Edits to an antibody Fv against a Spirochaetota transcriptional regulator

The target was a transcriptional regulator from unclassified Spirochaetota, possibly a single domain of it.

Target sequence: MKNKIMVFIIYNRAIDEEMNDLMDSLDIKYYTKWTNVTGVGTKGPNFGDHVWPGLNNVLMIVVDEKLKEDISYAIKNLREKFPAVGLKAFVLPVIDTL

Starting Fv, with heavy (HC) and light (LC) chains each numbered sequentially: VH: EVKLLESGPGLVQPSQTLSLTCTVSGFSLTKNTVSWVRQPPGKGLEWIAAIEKDGKTNYNSALKSRLSINRDTSKSQVFLKMNSLQTEDTAIYFCTRLITYIQKFYWGPGTMVTVSS VL: DIQMTQSPPSLSASLGDKVTITCQASQDVSDYLAWYQQKPGKAPRQLIRYADGLLLGTPSRFSGSGSGRDFSFSISNVASEDIASYYCLQSYSPMTFGAGTKLEIK

Predicted structure:
């Protein structure tokens, strides 16, 4: 039986084009993206206002668990290219898909 | 499923031009780099040429004068031409895909090319 | 082109030994260094990425280390299925293989 993982990637929308390129390079065709969301991370707040003008996107994918390490390397590489930009990924097990 | 498959003439004569095709599936040529690598019998691996996702080409400097790489993205094919073949060009020719973000390579099974009169 | 100097060109080992192969780049390639295993008549199989990162399916007795210009690859507890040629590959600019190391079991 194949096991699935859900990956949530929270990132400053400034690198959204790079995130799209990353998904394409990993052959990840299916995702859901929340755009222009607010939050507070280790790089500070992103509230989309005149005091804290940044905004985040959240990208969610469900993939085979065999891709976990590949995704981990891809996120690490992207973080190294844009070290000033907030970027964090969370990996969750998927118990079932209906 | 990612796959690469090389095809070529098998046997060619010296001074002729080699034409090889790499047919790919499971990924887009406009999003990926594909390279050609060869291996003479009993010898090591030698990178020959690459075509990048944006269409830019790179060649092994020792072979560059004899090489041309191009592609047809609508047919998912990459082509290698090598002019002025010599017996030293006898080798197995592989095409490969590199996912740059994760430094993971995919390889075809290779195709044997024998240069002999 | 970046030159990759791989040594030794061949190794003979007993079962259970630890063996080490080295590669030196002619210039800094950061950690863009892969290690390959190739058995006769087969396409190369990538074992390691980023100098020390095992790909899925690579046995844990394989390891790699290094960055910049000096890299090493080791097999601990050598087994009969490890009879193969091994190659390093830099992918910093654009790609260069080492000359290879043939591993035999005595």
């Amino acid at each position: 039986m194949k096991n699935k993982i859900m990956v949530f990637i929270i990132y400053n929308r400034a690198i959204d084009e790079e995130m799209n390129d990353l998904m394409d390079s990993l052959d990840i065709k299916y995702y859901t993206k929340w755009t222009n969301v607010t939050g507070v991370g280790t790089k500070g707040p992103n509230f989309g206002d005149h005091v804290w003008p940044g905004l985040n996107n959240v990208l969610m994918i469900v993939v085979d668990e065999k891709l976990k390490e590949d995704i981990s390397y891809a996120i690490k590489n992207l973080r190294e290219k844009f070290p000033a930009v907030g970027l964090k990924a969370f990996v969750l097990p998927v118990i079932d898909t209906l | 499923e990612v796959k690469l498959l090389e095809s070529g003439p098998g046997l060619v004569q010296p001074s002729q031009t080699l034409s090889l095709t790499c047919t790919v599936s499971g990924f887009s040529l406009t999003k990926n780099t594909v390279s050609w690598v060869r291996q003479p019998p009993g010898k090591g691996l030698e990178w020959i040429a690459a075509i990048e996702k944006d269409g830019k080409t790179n060649y092994n400097s020792a072979l560059k004068s004899r090489l041309s790489i191009n592609r047809d993205t609508s047919k998912s094919q990459v082509f290698l031409k090598m002019n002025s073949l010599q017996t030293e060009d006898t080798a197995i020719y592989f095409c490969t895909r590199l996912i740059t973000y994760i430094q993971k390579f995919y390889w075809g099974p290779g195709t044997m090319v024998t240069v002999s009169s | 082109d970046i030159q990759m100097t791989q040594s030794p060109p061949s190794l003979s080992a007993s079962l259970g030994d630890k063996v080490t192969i080295t590669c030196q780049a002619s210039q800094d390639v950061s950690d863009y260094l892969a290690w390959y295993q190739q058995k006769p008549g087969k396409a190369p199989r990538q074992l390691i990425r980023y100098a020390d990162g095992l790909l899925l399916g690579t046995p844990s007795r394989f390891s790699g280390s290094g960055s910049g210009r000096d890299f090493s690859f080791s097999i601990s507890n050598v087994a009969s299925e490890d009879i193969a040629s091994y190659y390093c590959l830099q992918s910093y600019s654009p790609m260069t293989f080492g000359a290879g190391t043939k591993l035999e079991i005595k």

All structures and effects described here came from computational prediction, and none was measured.

The first design, HC F27→V + HC I102→L + LC Y50→L + LC L56→I, underperformed badly in silico. HC I102 in CDR-H3 had packed against target L26, D70, Y73 and A74, while LC Y50 and LC L56 in CDR-L2 had rested on target Y73 and K66. HC F27 had only grazed target D27. The new side chains were all hydrophobic, yet no reliable complex emerged, and no single edit could be blamed.

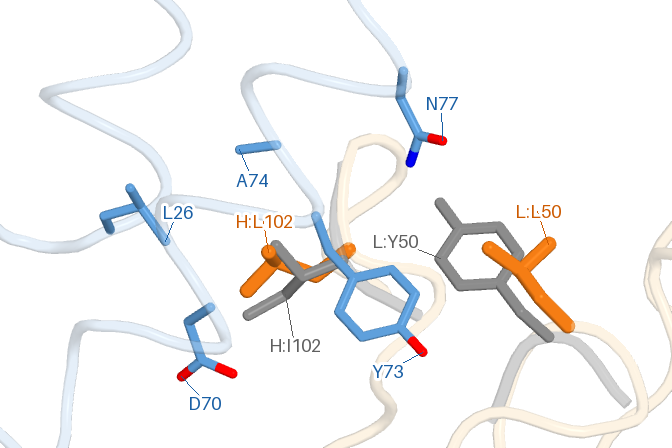
HC I102→L and LC Y50→L near target L26, D70, Y73, A74 and N77, with old side chains gray, new ones orange and target residues blue. Only one of the repeated predictions is pictured each time, with dashes for its possible hydrogen bonds; a bond that most other predictions lack is treated as absent in the text.

With HC K104→R, the modelled interaction got weaker. Both lysine and arginine at this CDR-H3 position formed a salt bridge with target D70, so the contacts did not explain the loss. The bulkier guanidinium group may have fitted less comfortably beside LC R49, which paired with the same aspartate.

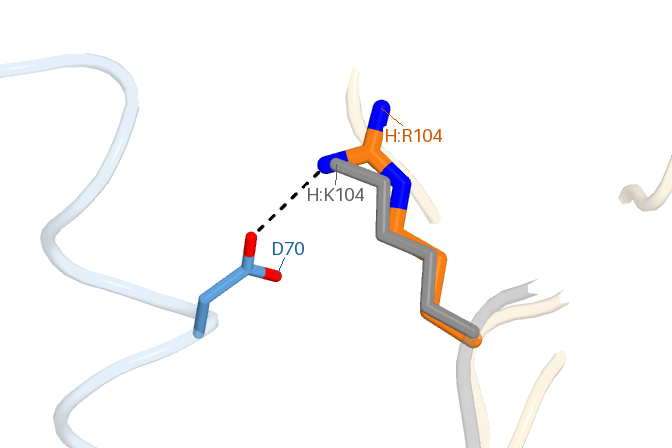
HC K104→R with target D70.

HC F27→K + HC I99→Y + LC Y50→F + LC L54→K made the modelled interaction much weaker. HC I99 had packed on target S25 and LC Y50 on target Y73, whereas HC F27 and LC L54 had merely brushed target D27 and E69. Lysines near those acidic residues might have seemed complementary, but the Fv could no longer be placed with confidence.

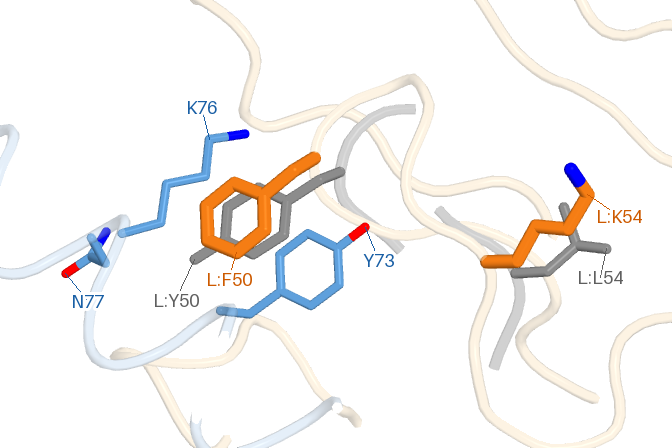
LC Y50→F and LC L54→K with target Y73, K76 and N77.

LC Y50→N performed about as well in silico as the working design, still the starting Fv. The asparagine kept the packing on target Y73, and its amide added a hydrogen bond to target N77. Elsewhere, HC K53 gained a salt bridge and HC Y101 a hydrogen bond with target D21, and LC D31 paired with target K76. However, HC I99 lost its packing on target S25, as did HC I102 on target Y73. Gains and losses appeared to cancel, and the edit was not kept.

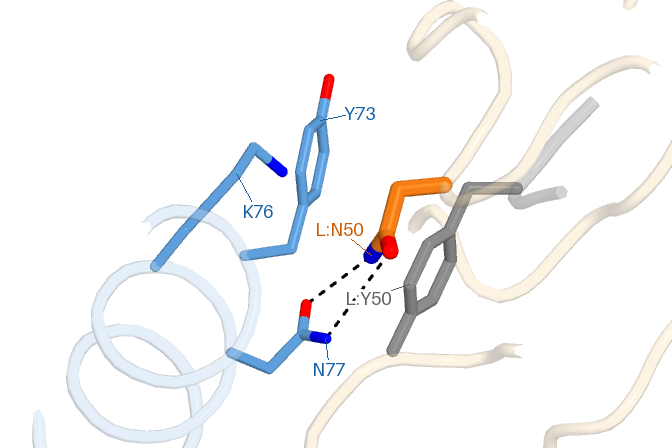
LC Y50→N with target Y73, K76 and N77.

At the same position, LC Y50→I sharply weakened the modelled interaction. The tyrosine's contact with target Y73 gave way to an uncertain binding arrangement. Since asparagine had been tolerated, a ring was evidently not essential. The site may instead have suited a flat side chain with a polar group better than a β-branched hydrocarbon.

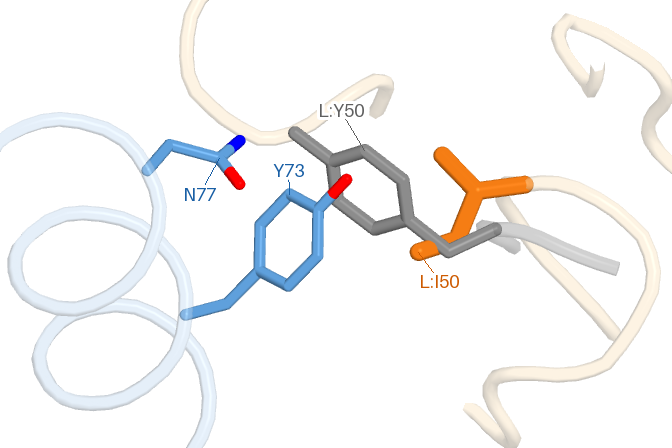
LC Y50→I with target Y73 and N77.

HC K31→N left the modelled interaction essentially unchanged. This CDR-H1 lysine had packed on target D24 and formed a salt bridge with it, while the shorter, neutral asparagine only skimmed target D24 and S25. The ion pair therefore seemed to contribute little, as is common for those exposed to solvent. The working design retained lysine.

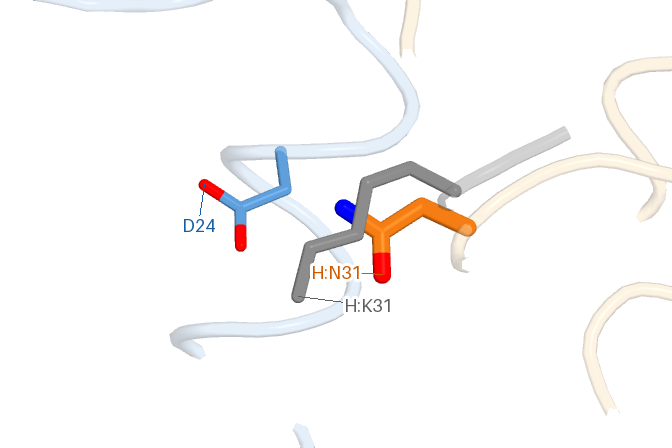
HC K31→N with target D24.

The design HC Y101→I + LC R49→N + LC Y50→G + LC L54→G fell far below the working design in silico and gave no dependable pose. HC Y101 in CDR-H3 had packed on target L22 and S25. The framework residue LC R49 had lain against target D70 and Y73 and formed a salt bridge with the aspartate. The LC edits removed that charge and the neighbouring ring, and two glycines could have loosened CDR-L2, although the effects were not separable.

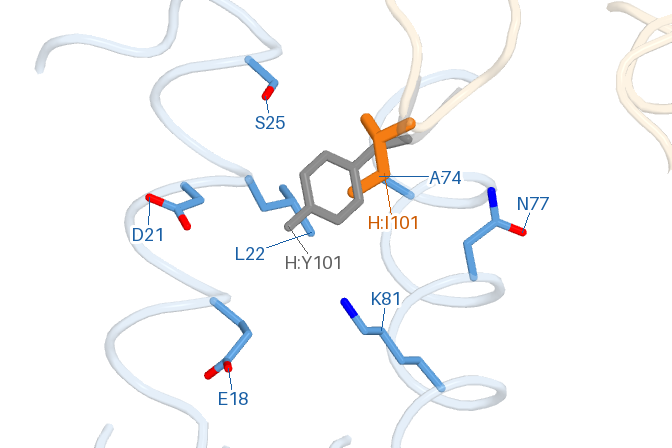
HC Y101→I with target residues including L22, S25, A74 and N77.

A much weaker modelled interaction also followed HC F27→L + HC I102→V + LC Y32→T + LC L54→F. Three of the original residues had been peripheral, including LC Y32 in CDR-L1, which just reached target N77. Only HC I102 had packed extensively, and valine offered one carbon fewer to its site between target L26 and A74. With no credible complex to inspect, the cause remained open.

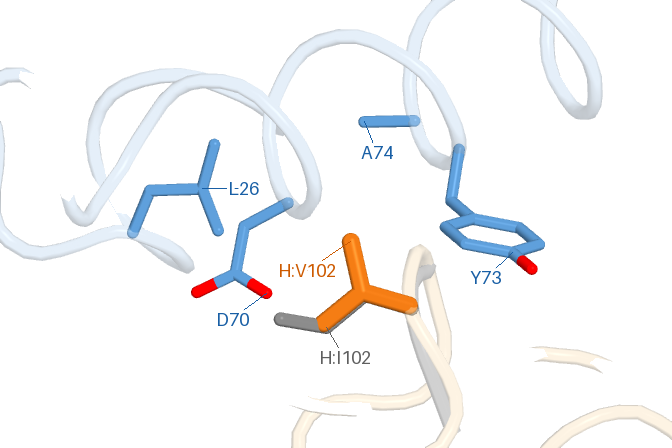
HC I102→V with target L26, D70, Y73 and A74.

HC G26→I + HC I102→R + LC Y50→F + LC L54→Y underperformed by a wide margin in silico, with no settled placement on the target. Arginine could in principle have paired with target D70, but it brought a long, charged chain to the largely nonpolar patch that HC I102 had occupied. The design also removed the hydroxyl of LC Y50 and enlarged two marginal residues, HC G26 near target D27 and LC L54 near target E69. Any of these might have contributed.

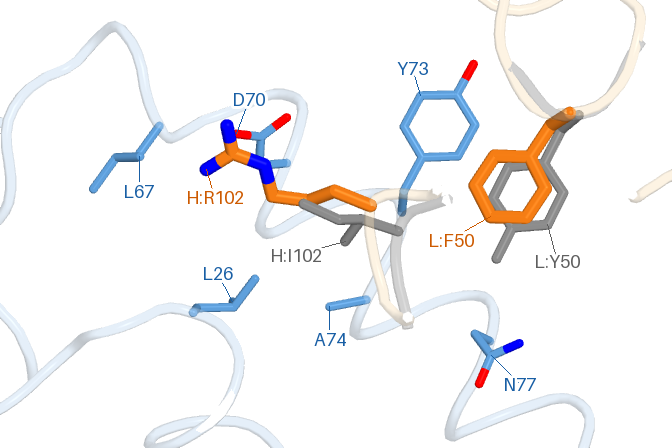
HC I102→R and LC Y50→F, overlaid on the earlier design's pose, with target residues including L26, D70, Y73 and N77.

LC G53→P alone made the modelled interaction far weaker. The glycine had made only glancing contact with target Y73, so lost packing was an unlikely reason for the uncertain pose that resulted. Proline restricts the backbone and lacks an amide hydrogen, and it may have distorted the CDR-L2 turn next to LC R49 and LC Y50.

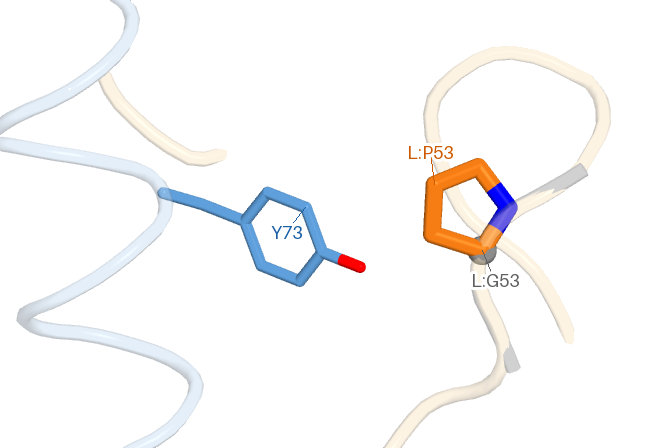
LC G53→P with target Y73.

For HC F27→P + HC R97→K + LC R49→T + LC L54→M, performance in silico dropped steeply and the docking became unreliable. HC R97 in CDR-H3 had formed both a salt bridge with target D27 and a hydrogen bond to the backbone of target S25. Lysine preserved the charge but had less reach for bridging two partners, and threonine could not replace the ion pair between LC R49 and target D70. Disturbing both arginines was a plausible cause, though the two peripheral edits could not be excluded.

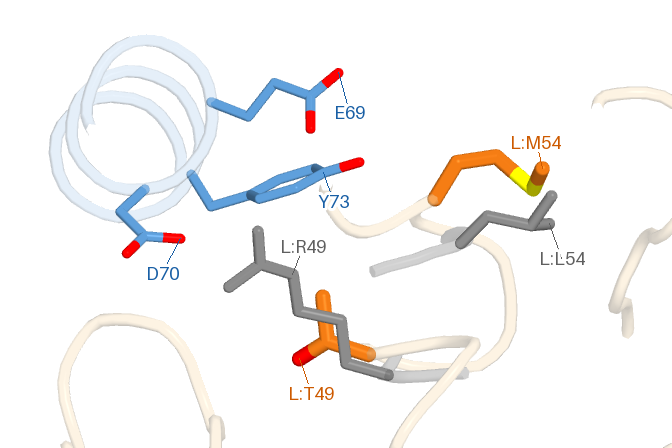
LC R49→T and LC L54→M with target E69, D70 and Y73.

The light-chain design LC Y32→S + LC R49→A + LC Y50→F + LC L56→V likewise greatly weakened the modelled interaction. Every edit trimmed a side chain facing the target helix that runs from K66 to N77, and alanine again removed a positive partner of target D70. No trustworthy pose remained, perhaps because the LC as a whole offered too little support.

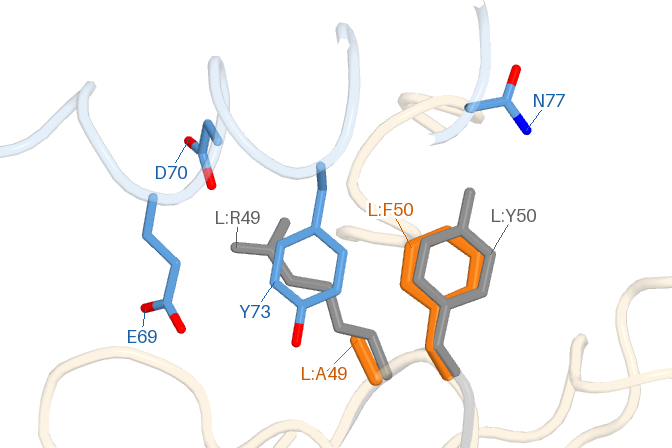
LC Y50→F and LC R49→A, superimposed on the earlier design's pose, with target E69, D70, Y73 and N77.

HC G26→K + HC F27→Y + HC I102→Y + LC L56→E fared far worse in silico. Lysine near target D27 and glutamate near target K66 looked electrostatically reasonable, but no well-defined complex formed in the model. A tyrosine may have been too large for the site HC I102 had filled, although the edit was not tested alone.

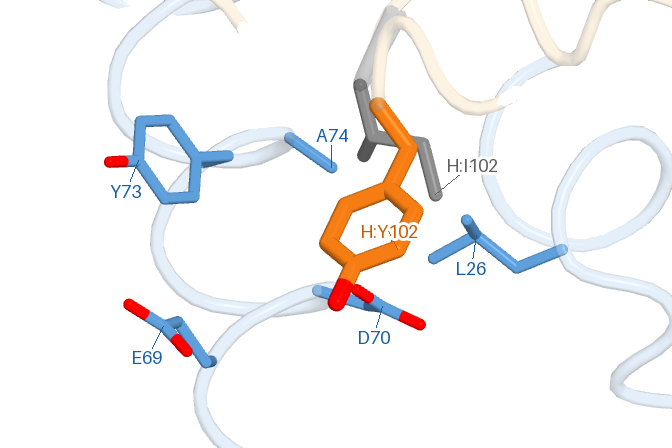
HC I102→Y, placed on the earlier design's pose, with target L26, E69, D70, Y73 and A74.

With HC Y101→I on its own, the modelled interaction got stronger. Tyrosine had packed on target L22 and S25, whereas isoleucine packed on target A74 and N77 and made a backbone hydrogen bond to that asparagine. The smaller aliphatic residue apparently let the loop tip settle against the helix already held by HC I102. This became the working design, and it suggested that the earlier loss involving the same edit had arisen from the accompanying LC changes.

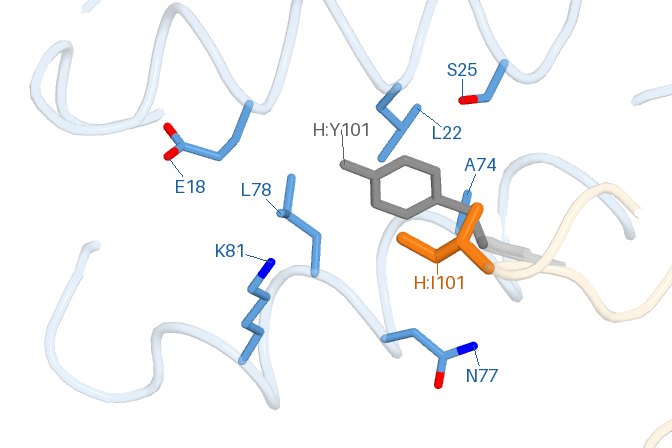
HC Y101→I with target residues including L22, S25, A74, N77 and L78.

HC T33→Y made no appreciable difference in silico. Neither threonine nor the much larger tyrosine at this CDR-H1 position made lasting contact with the target, so the added ring seemingly had nothing to pack against. It was not carried forward.

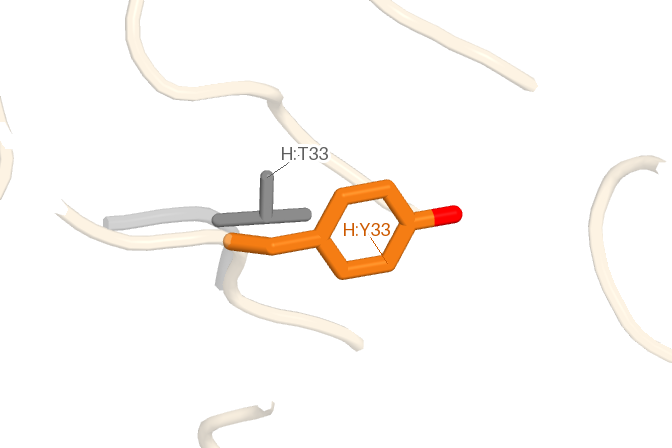
HC T33→Y, with no target residue near enough to be drawn.

The design HC S28→L + HC E52→G + HC I101→L + HC I102→V underperformed the working design in silico. HC positions 28 and 52 had no steady target contact before or after. HC L101 kept the backbone hydrogen bond to target N77 and the packing on target A74, but exchanged packing on N77 for L22. HC V102 still met target L26, Y73 and A74 but no longer D70. A poorer fit at the loop tip was plausible, though indirect effects of the other edits were also possible.

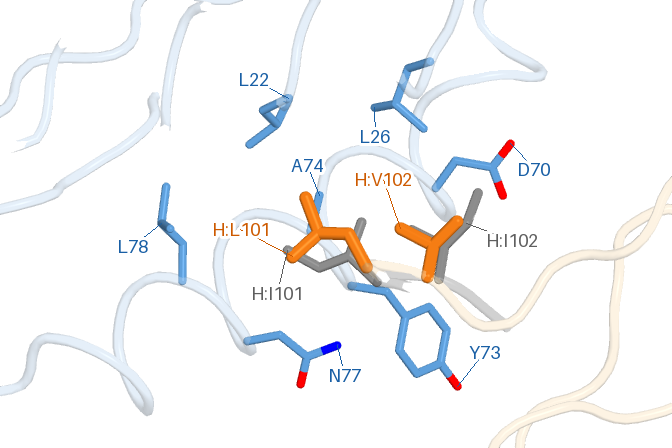
HC I102→V and HC I101→L with target residues including L22, L26, D70, A74 and N77.

HC T30→A + HC N32→S + LC Y32→K + LC L55→M outperformed the working design in silico and replaced it. None of these positions, in CDR-H1, CDR-L1 and CDR-L2, held a persistent target contact before or after editing, so contacts did not account for the gain. The edits may have adjusted loop conformation or added favourable charge near an acidic surface, but none could be credited individually.

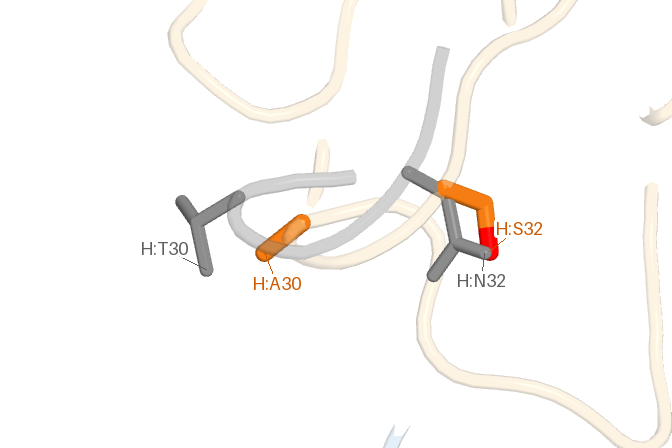
HC T30→A and HC N32→S, with no target residue close enough to appear.

After HC R97→H, the modelled interaction was much weaker. The shorter, mostly uncharged histidine kept neither the salt bridge to target D27 nor the hydrogen bond to the backbone of target S25. HC K31 also lost its packing on target D24, and LC Y50 lost a hydrogen bond it had by then acquired with target N77. Losses in both chains suggested that the arginine helped position the whole Fv, and it was retained.

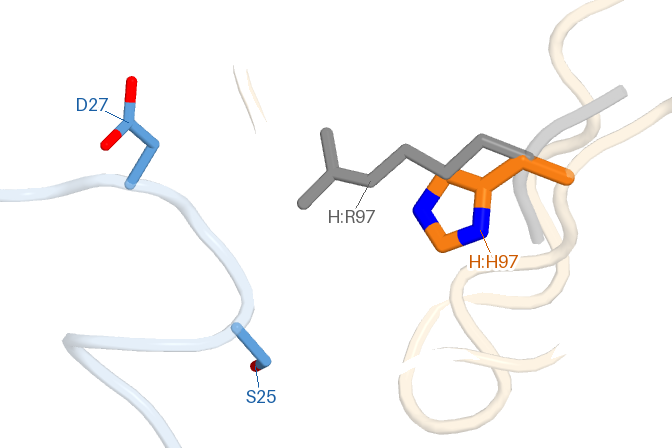
HC R97→H with target S25 and D27.

The best design overall carried HC T30→A + HC N32→S + HC Y101→I + LC Y32→K + LC L55→M. It far outperformed the starting Fv in silico, although confidence in its predicted interface was only moderate.

Final sequence: VH: EVKLLESGPGLVQPSQTLSLTCTVSGFSLAKSTVSWVRQPPGKGLEWIAAIEKDGKTNYNSALKSRLSINRDTSKSQVFLKMNSLQTEDTAIYFCTRLITIIQKFYWGPGTMVTVSS VL: DIQMTQSPPSLSASLGDKVTITCQASQDVSDKLAWYQQKPGKAPRQLIRYADGLMLGTPSRFSGSGSGRDFSFSISNVASEDIASYYCLQSYSPMTFGAGTKLEIK

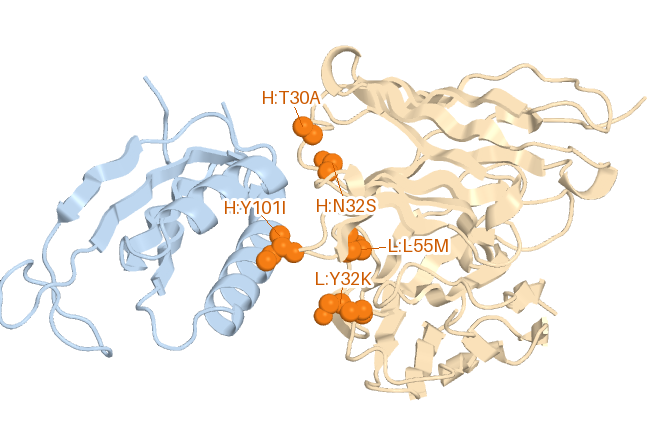
The whole final complex, with the target pale blue, the binder pale orange and side chains differing from the start shown as orange spheres.

Taken together, the predictions favoured a compact aliphatic CDR-H3 tip, with isoleucines at HC 101 and HC 102 covering target L22, L26, D70, Y73, A74 and N77, and HC I99 resting on target S25. Around it they favoured specific positive side chains: arginine at HC 97 for target D27 and the S25 backbone, and lysine over arginine at HC 104 for target D70. LC R49 also paired with D70, though it was changed only in combinations. LC 50 accepted tyrosine or asparagine, each able to pack on target Y73 and hydrogen-bond to N77, while the salt bridge from HC K31 to target D24 appeared dispensable. The clearest substitutions to avoid were histidine at HC 97, isoleucine at LC 50 and proline at LC 53. Every design that replaced HC I102 or LC R49 also underperformed in silico, so the predictions supported leaving both in place.